# Editing a minibinder against a CopG family protein

The target is a ribbon-helix-helix protein of the CopG family from an unclassified Candidatus Bathyarchaeota archaeon, and the binder has 72 residues.

Target sequence: MQKTAERLVVPVRFSRSEIEKIDKTVERLGLKSRSELIREATEKYIQEAGSLKVIEIRDNVSLQEAKAEILAYLRHHKEAETFDIANDLRLDLDLTVRALKELWEEGKVS

Starting binder: MKKVKNIKNSVEVLIRGKMKSEKSIYKLKKMAYRQAKRLMKKNKKIKDPKEVDVEYEVDKEKGEIRVKLTLK

The two are predicted to dock like this:
């Protein structure tokens, strides 16, 4: 009981309609089993998840906060495009443009 | 038997933000596209991916835009 083999059992429940779709797919692809389909699909999904990035644009950042963050960002990125600043700081693009314009008017960026 | 393998030829970015107008949606699309290009360069080690297929999905209720870039 305590000693596990190389392969583990993960119980998963499917609805009748899901099993019907699985069985049809196994037949169409010429796979050996439901398990083969599930393992292949799981491996594919995990590989694809490594290529997905989720970015959440912050909506609670004031203009003054954005200006401070942009200045700090530019200390490490001597030249940066507005889109890159907005993306890296997860700032709204309009807010980023406004913040950069004010910083430029204040003589703090060029 | 031939298998189609295309898992490593694409990247996907999901961006969430407020969609107050068509202009804000356009700007979020551009931000998502830019980030997807950067991700493609990083993950696929391609310095300048010149030809890509671009797919957008906009969900205004969730405030989400999904972009998928696929190498041609």
């Amino acid at each position: 009981m305590q000693k596990t083999a190389e392969r583990l059992v993960v119980p998963v429940r499917f609805s009748r309609s899901e099993i019907e779709k699985i069985d049809k797919t196994v037949e169409r692809l010429g796979l050996k089993s439901r398990s083969e389909l599930i393992r292949e699909a799981t491996e594919k999904y995990i590989q694809e998840a490594g290529s997905l990035k989720v970015i959440e644009i912050r909506d609670n950042v004031s203009l003054q906060e954005a200006k401070a963050e942009i200045l700090a960002y530019l200390r490490h990125h001597k030249e940066a495009e507005t889109f890159d600043i907005a993306n890296d700081l997860r700032l709204d693009l309009d807010l980023t443009v406004r913040a950069l314009k004010e910083l430029w008017e204040e003589g703090k960026v060029s | 038997m031939k298998k189609v393998k295309n898992i490593k030829n694409s990247v996907e970015v999901l961006i969430r933000g407020k969609m107050k107008s068509e202009k804000s949606i356009y700007k979020l699309k551009k931000m998502a596209y830019r980030q997807a290009k950067r991700l493609m360069k990083k993950n696929k080690k391609i310095k300048d991916p010149k030809e890509v297929d671009v797919e957008y999905e906009v969900d205004k209720e969730k405030g989400e835009i999904r972009v998928k870039l696929t190498l041609k």

The site has two parts. The binder's first strand pairs, backbone to backbone, with the target stretch from Ser51 to Ile57. Its second helix lies against target Phe83, Ala86, Asn87 and Leu93, among the acidic Glu81, Asp84, Asp88 and Asp94.

All structures and binding effects here come from computation, not experiment. Each round edits the working design, meaning the best binder so far, and is compared with it.

## Round 1

Q: What happens when binder Arg34 is changed to Ala?

A: The edit is predicted to be neutral and is not kept. Arg34, in the second helix, forms salt bridges with target Glu81 and Asp84 and packs against Phe83. Ala retains only the packing, while binder Met31 gains contact with target Leu93 and binder Arg38 with target Asp84. The lost bridges appear dispensable, or are offset by these gains.

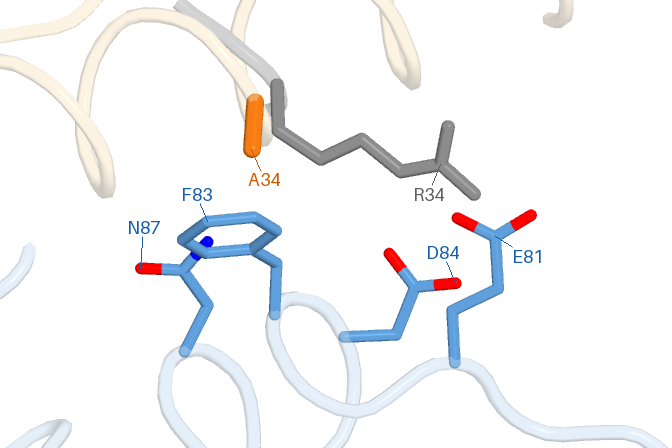
Arg34 to Ala near target Glu81, Phe83, Asp84 and Asn87, with the old side chain gray, the new one orange and target residues blue. Dashes in these pictures mark polar contacts in a single prediction; the text goes by what most predictions agree on, which may be fewer bonds.

## Round 2

Q: How does editing Met31 to Glu affect the complex?

A: It is predicted to destabilize the complex, so Met31 stays. This helix residue rests on target Phe83, Ala86 and Asn87, with a backbone hydrogen bond to Asn87. The Glu variant cannot be placed reliably, but a negative charge probably suits neither this largely nonpolar patch nor its acidic surroundings.

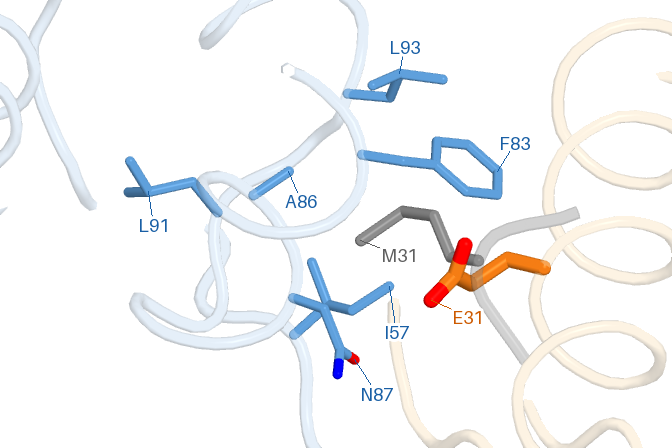
Met31 to Glu, with target Phe83, Ala86, Asn87 and Leu93.

## Round 3

Q: What is the effect of Arg34 to His?

A: The predicted effect is strongly positive, and His34 enters the working design. Hydrogen bonds replace the salt bridges to target Glu81 and Asp84, and packing on Phe83 persists. Binder Arg38 also settles against target Asp84, and binder Leu39 against target Lys53. Since Ala made little difference, removing Arg is probably not enough: the compact polar ring may fit better between the acids and Phe83.

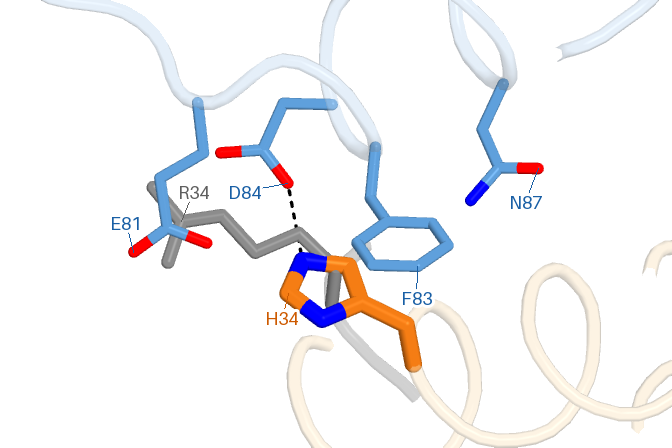
Arg34 to His, with target Glu81, Phe83, Asp84 and Asn87.

## Round 4

Q: What follows from Leu14 to Phe together with Leu39 to Phe?

A: The pair is expected to hurt badly and is dropped. In the binder strand, Phe14 keeps Leu's packing on target Leu52 and Val54 and its backbone bonds. In the helix, Phe39 extends from target Lys53 to Ser51 and Leu52. However, binder His34 loses its bond to target Glu81, and binder Glu12 its packing on target Leu52. The bulky rings may shift the fit, though neither can be blamed individually.

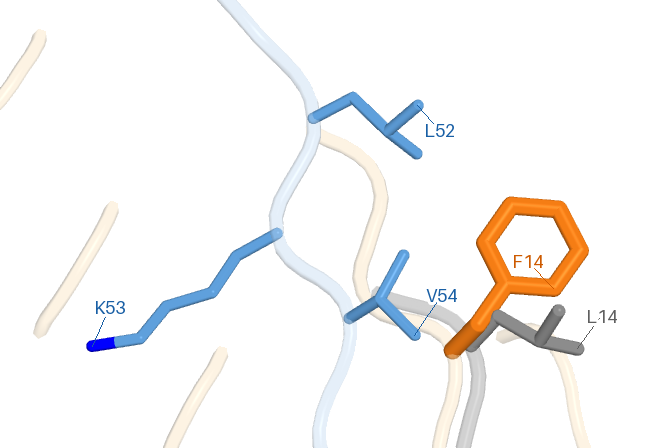
Leu14 to Phe, with target Leu52, Lys53 and Val54 and the old binder overlaid on the new pose.

## Round 5

Q: How does Gln35 to His fare?

A: This edit is predicted to be strongly deleterious, so Gln35 remains. Gln reaches from the helix to target Ile55, and His touches both Ile55 and Asn87. The contacts do not explain the loss; perhaps a rigid ring fits poorly where a flexible chain can adjust.

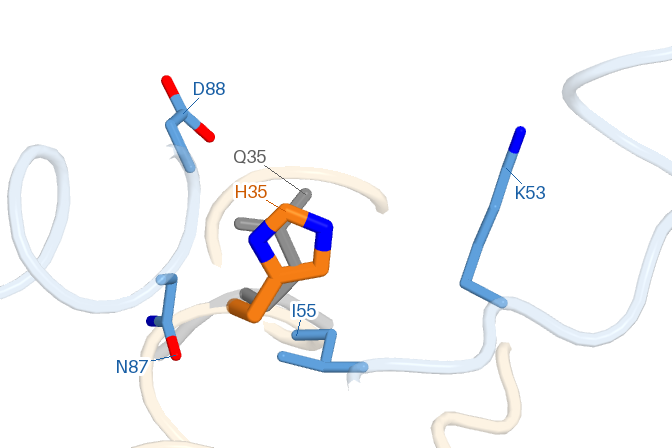
Gln35 to His, with target Lys53, Ile55, Asn87 and Asp88.

## Round 6

Q: What do Val13 to Ile and Lys27 to Phe do together?

A: Their predicted effect is strongly negative, and neither is kept. Val13, in the strand, only grazes target Leu52, Lys53 and Ile55, while Lys27, in the helix, forms a salt bridge with target Asp94. The variant has no dependable pose. Phe cannot make that bridge, a plausible cause, but Ile13 may contribute.

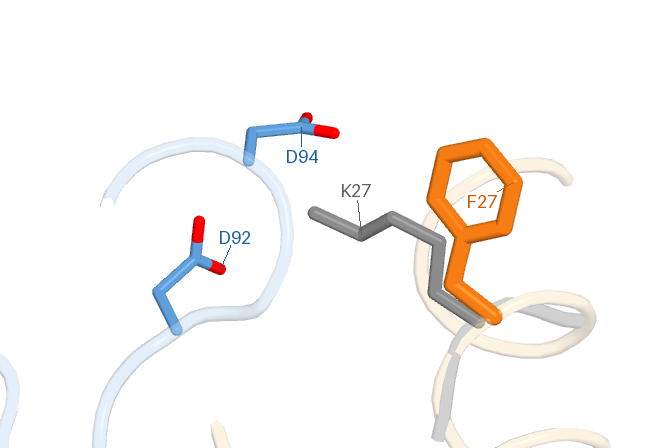
Lys27 to Phe, with target Asp92 and Asp94 and the variant overlaid on the earlier pose.

## Round 7

Q: What happens with Lys18 to Met and Lys27 to Tyr?

A: They are predicted to destabilize the complex greatly and are discarded. Lys18, in the loop after the strand, pairs with target Asp59, as Lys27 does with target Asp94. The new arrangement is uncertain, but both edits remove a positive charge facing an acid, which could account for the result.

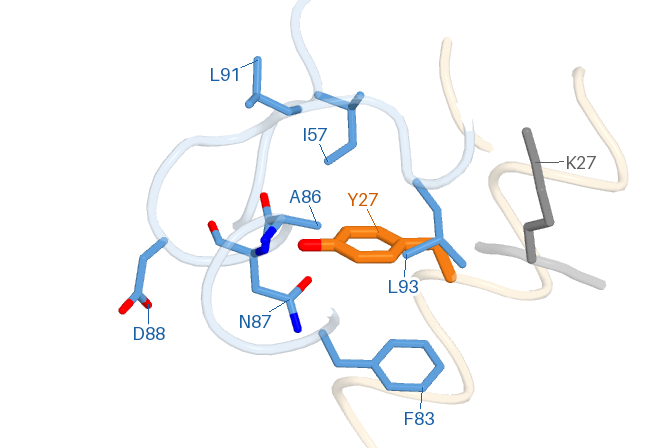
Lys27 to Tyr, with target Ile57, Phe83, Asn87 and Leu93 and the variant overlaid on the earlier pose.

## Round 8

Q: What is the effect of Met31 to Thr?

A: Thr is expected to hurt severely, and Met31 is retained. No trustworthy pose emerges to replace Met's contacts with target Phe83, Ala86 and Asn87. Short, polar Thr and charged Glu both fare worse, suggesting that this patch needs a long nonpolar side chain.

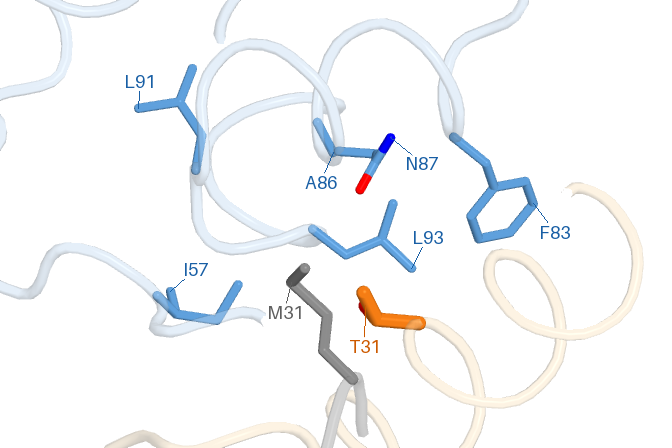
Met31 to Thr, with target Phe83, Ala86, Asn87 and Leu93.

## Round 9

Q: How do Glu12 to Asp and Lys27 to Trp fare?

A: The combination is predicted to be deleterious and is set aside. In the strand, Asp12 preserves the packing on target Leu52 and the backbone bond to Lys53. Trp27 trades the salt bridge with target Asp94 for packing on Phe83 and Leu93. Binder Lys23 takes over that bridge, perhaps softening the loss, but binder His34 loses its bond to target Glu81. Either edit could be responsible.

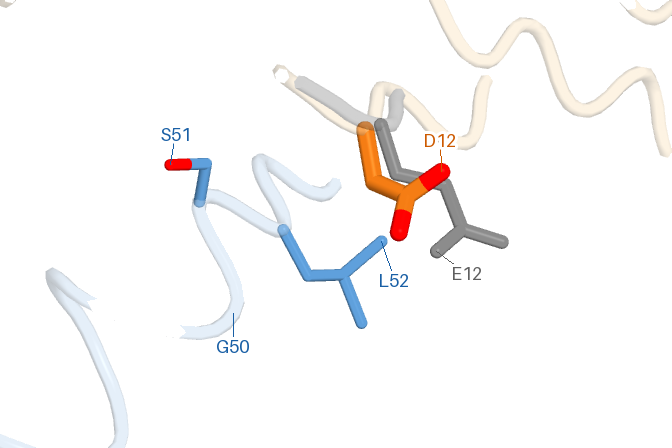
Glu12 to Asp, with target Gly50, Ser51 and Leu52.

## Round 10

Q: What follows from Ile7 to Pro with Asn43 to Lys?

A: The pair is predicted to be beneficial, and both join the working design. Position 7, in the first helix, has no lasting target contact before or after. In the second helix, Asn43 brushes target Glu48, whereas Lys43 brushes Gly50 and Ser51. Such faint contacts do not explain the gain or show which edit supplies it.

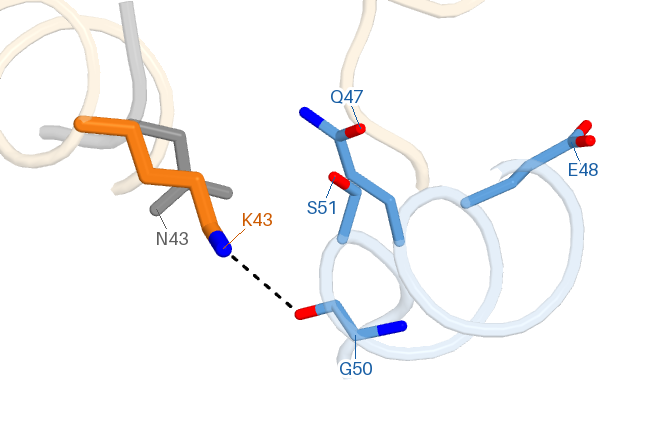
Asn43 to Lys, with target Gln47, Glu48, Gly50 and Ser51.

## Round 11

Q: What do Leu14 to Ile and Leu39 to Met do together?

A: They are expected to help, and both are carried forward. Ile14 keeps the backbone bonds to target Lys53 and Ile55 and packs on Leu52 as well as Val54, while binder Glu12 loses its packing on target Leu52. Met39 spreads from target Lys53 to Ser51 and Leu52. The Phe pair reached the same residues, so shape probably matters: branched Ile suits a strand, and flexible Met can adapt to a surface. Their separate shares are unknown.

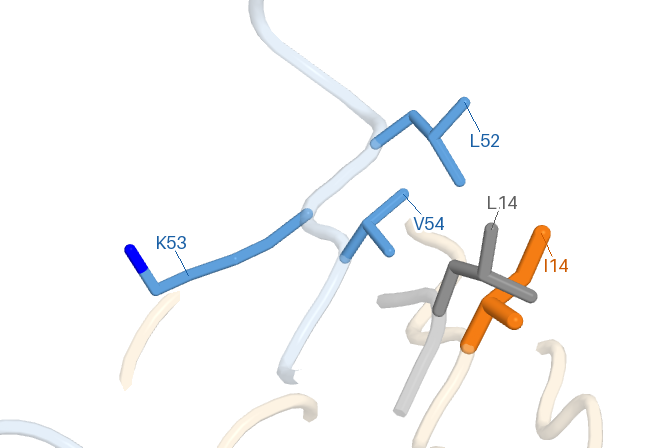
Leu14 to Ile, with target Leu52, Lys53 and Val54.

## Round 12

Q: What happens with Glu12 to Met and Leu71 to Lys?

A: The predicted effect is negligible, so the working design stands. Met12 keeps the backbone bonds to target Ser51 and Lys53 and adds packing on Leu52, and binder Val11 now touches target Ser51. Position 71, in the third strand, has no steady target contact with either residue.

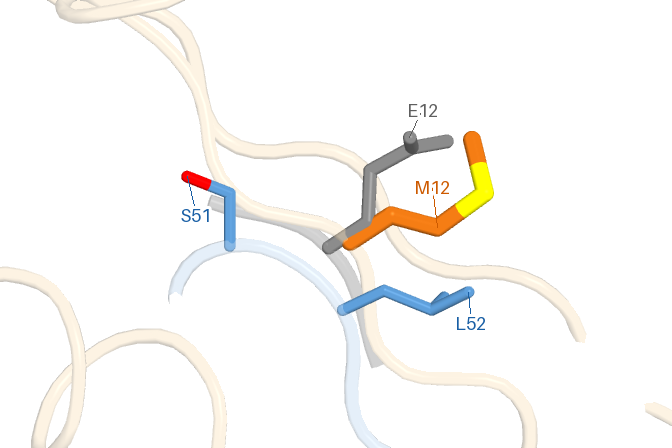
Glu12 to Met, with target Ser51 and Leu52.

## Round 13

Q: How does Glu12 to Met fare alongside Lys42 to Glu?

A: This pair is predicted to be neutral and is not adopted. Met12 again adds packing on target Leu52. Position 42, in the second helix, engages the target neither before nor after, which may be why reversing its charge is tolerated.

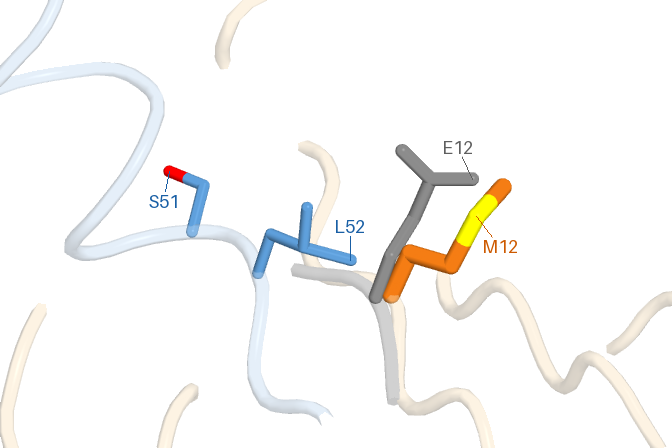
Glu12 to Met, with target Ser51 and Leu52.

## Round 14

Q: What is the effect of Glu12 to Met with Gly17 to Met?

A: The predicted effect is negative, and both are dropped. Met12 behaves as before. In the loop, Gly17 scarcely meets target Ile57, while Met17 packs on Ile57 and Asp92, and neighboring binder Lys18 loses its packing on target Asp59. As Met12 is tolerated in other pairs, Met17 is the likelier cause, perhaps by crowding or stiffening the loop.

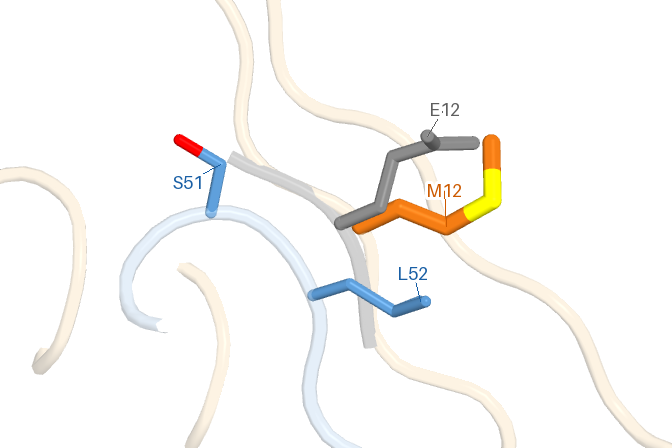
Glu12 to Met, with target Ser51 and Leu52.

## Round 15

Q: What follows from Lys5 to Phe and Lys60 to Arg?

A: They are expected to make little difference and are not kept. Neither position 5, in the first helix, nor position 60, in a loop, holds a steady target contact before or after. Binder Glu12 regains packing on target Leu52, without evident benefit.

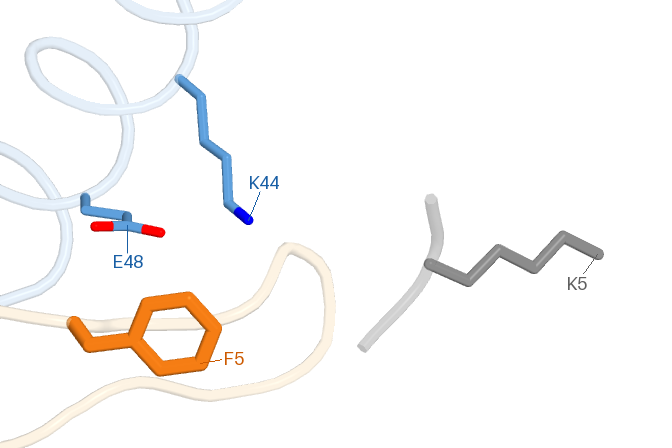
Lys5 to Phe, with target Lys44 and Glu48 and the old binder overlaid on the new pose.

## Round 16

Q: How do Ile46 to Val and Tyr56 to Phe affect the complex?

A: Its predicted stability is about the same, and the working design is unchanged. These conservative edits, in a loop and the second strand respectively, neither make nor break a lasting target contact.

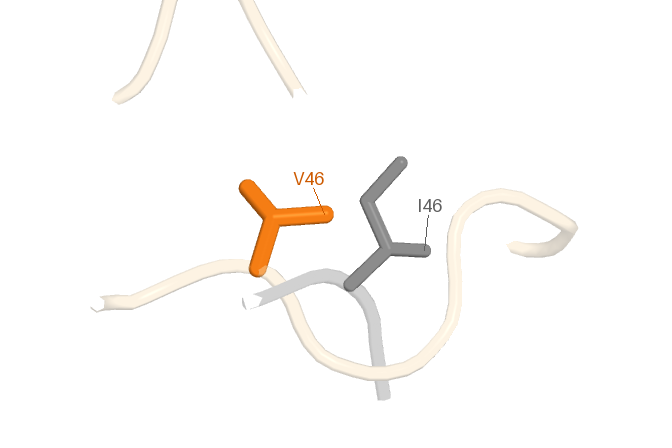
Ile46 to Val, with the old binder overlaid on the new pose and no target residue near enough to draw.

## Round 17

Q: What does Glu12 to Met do alone?

A: It is predicted to be neutral, so Glu12 stays. The backbone bonds to target Ser51 and Lys53 persist, Met12 packs on target Leu52, and binder Val11 meets target Ser51. This position seems to work mainly through its backbone, which strengthens the case against Met17 in round 14.

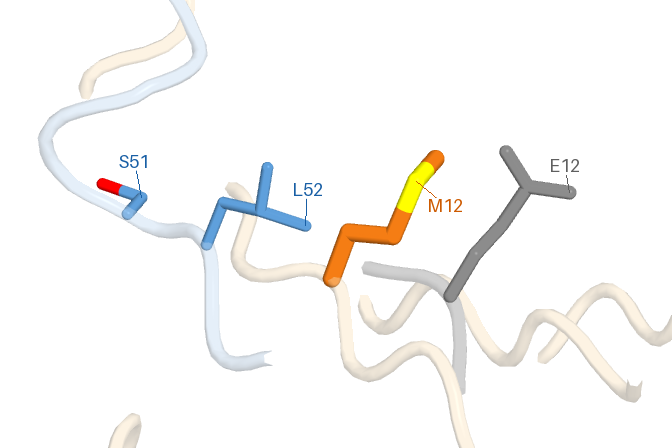
Glu12 to Met, with target Ser51 and Leu52.

## The final design

The best design is the one from round 11, carrying Ile7 to Pro, Leu14 to Ile, Arg34 to His, Leu39 to Met and Asn43 to Lys. It is predicted to bind far better than the start, with a confidently modelled interface.

Final binder: MKKVKNPKNSVEVIIRGKMKSEKSIYKLKKMAYHQAKRMMKKKKKIKDPKEVDVEYEVDKEKGEIRVKLTLK

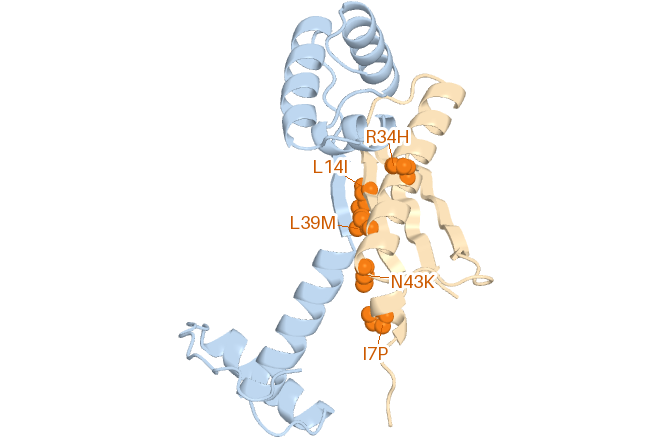
The whole final complex, with the target pale blue, the binder pale orange and side chains that differ from the start as orange spheres.

## What this target wants

The predictions favor a binder strand whose positions 12, 14 and 16 pair with the target backbone from Ser51 to Ile57. Nonpolar Ile14 covers target Leu52 and Val54, and Ile15 covers target Ile55 and Ile57. Position 12 accepts Glu or Met.

In the helix, they favor long, nonpolar Met31 against target Phe83, Ala86, Asn87 and Leu93, and His34 hydrogen bonding to target Glu81 and Asp84. Flexible Gln35 and Met39 lie along the target strand, and Lys43 ends up hydrogen bonded to target Ser51. Positive side chains meet the target's acids: Arg16 with Glu56, Lys18 with Asp59, Lys27 with Asp94, and Arg38 with Asp84 and Asp88.

The predictions argue against Glu or Thr at binder position 31 and His at 35. On the less certain evidence of paired edits, they also disfavor aromatics at 27, Phe at both 14 and 39, and Met at 17. Extra contacts alone do not ensure a predicted gain.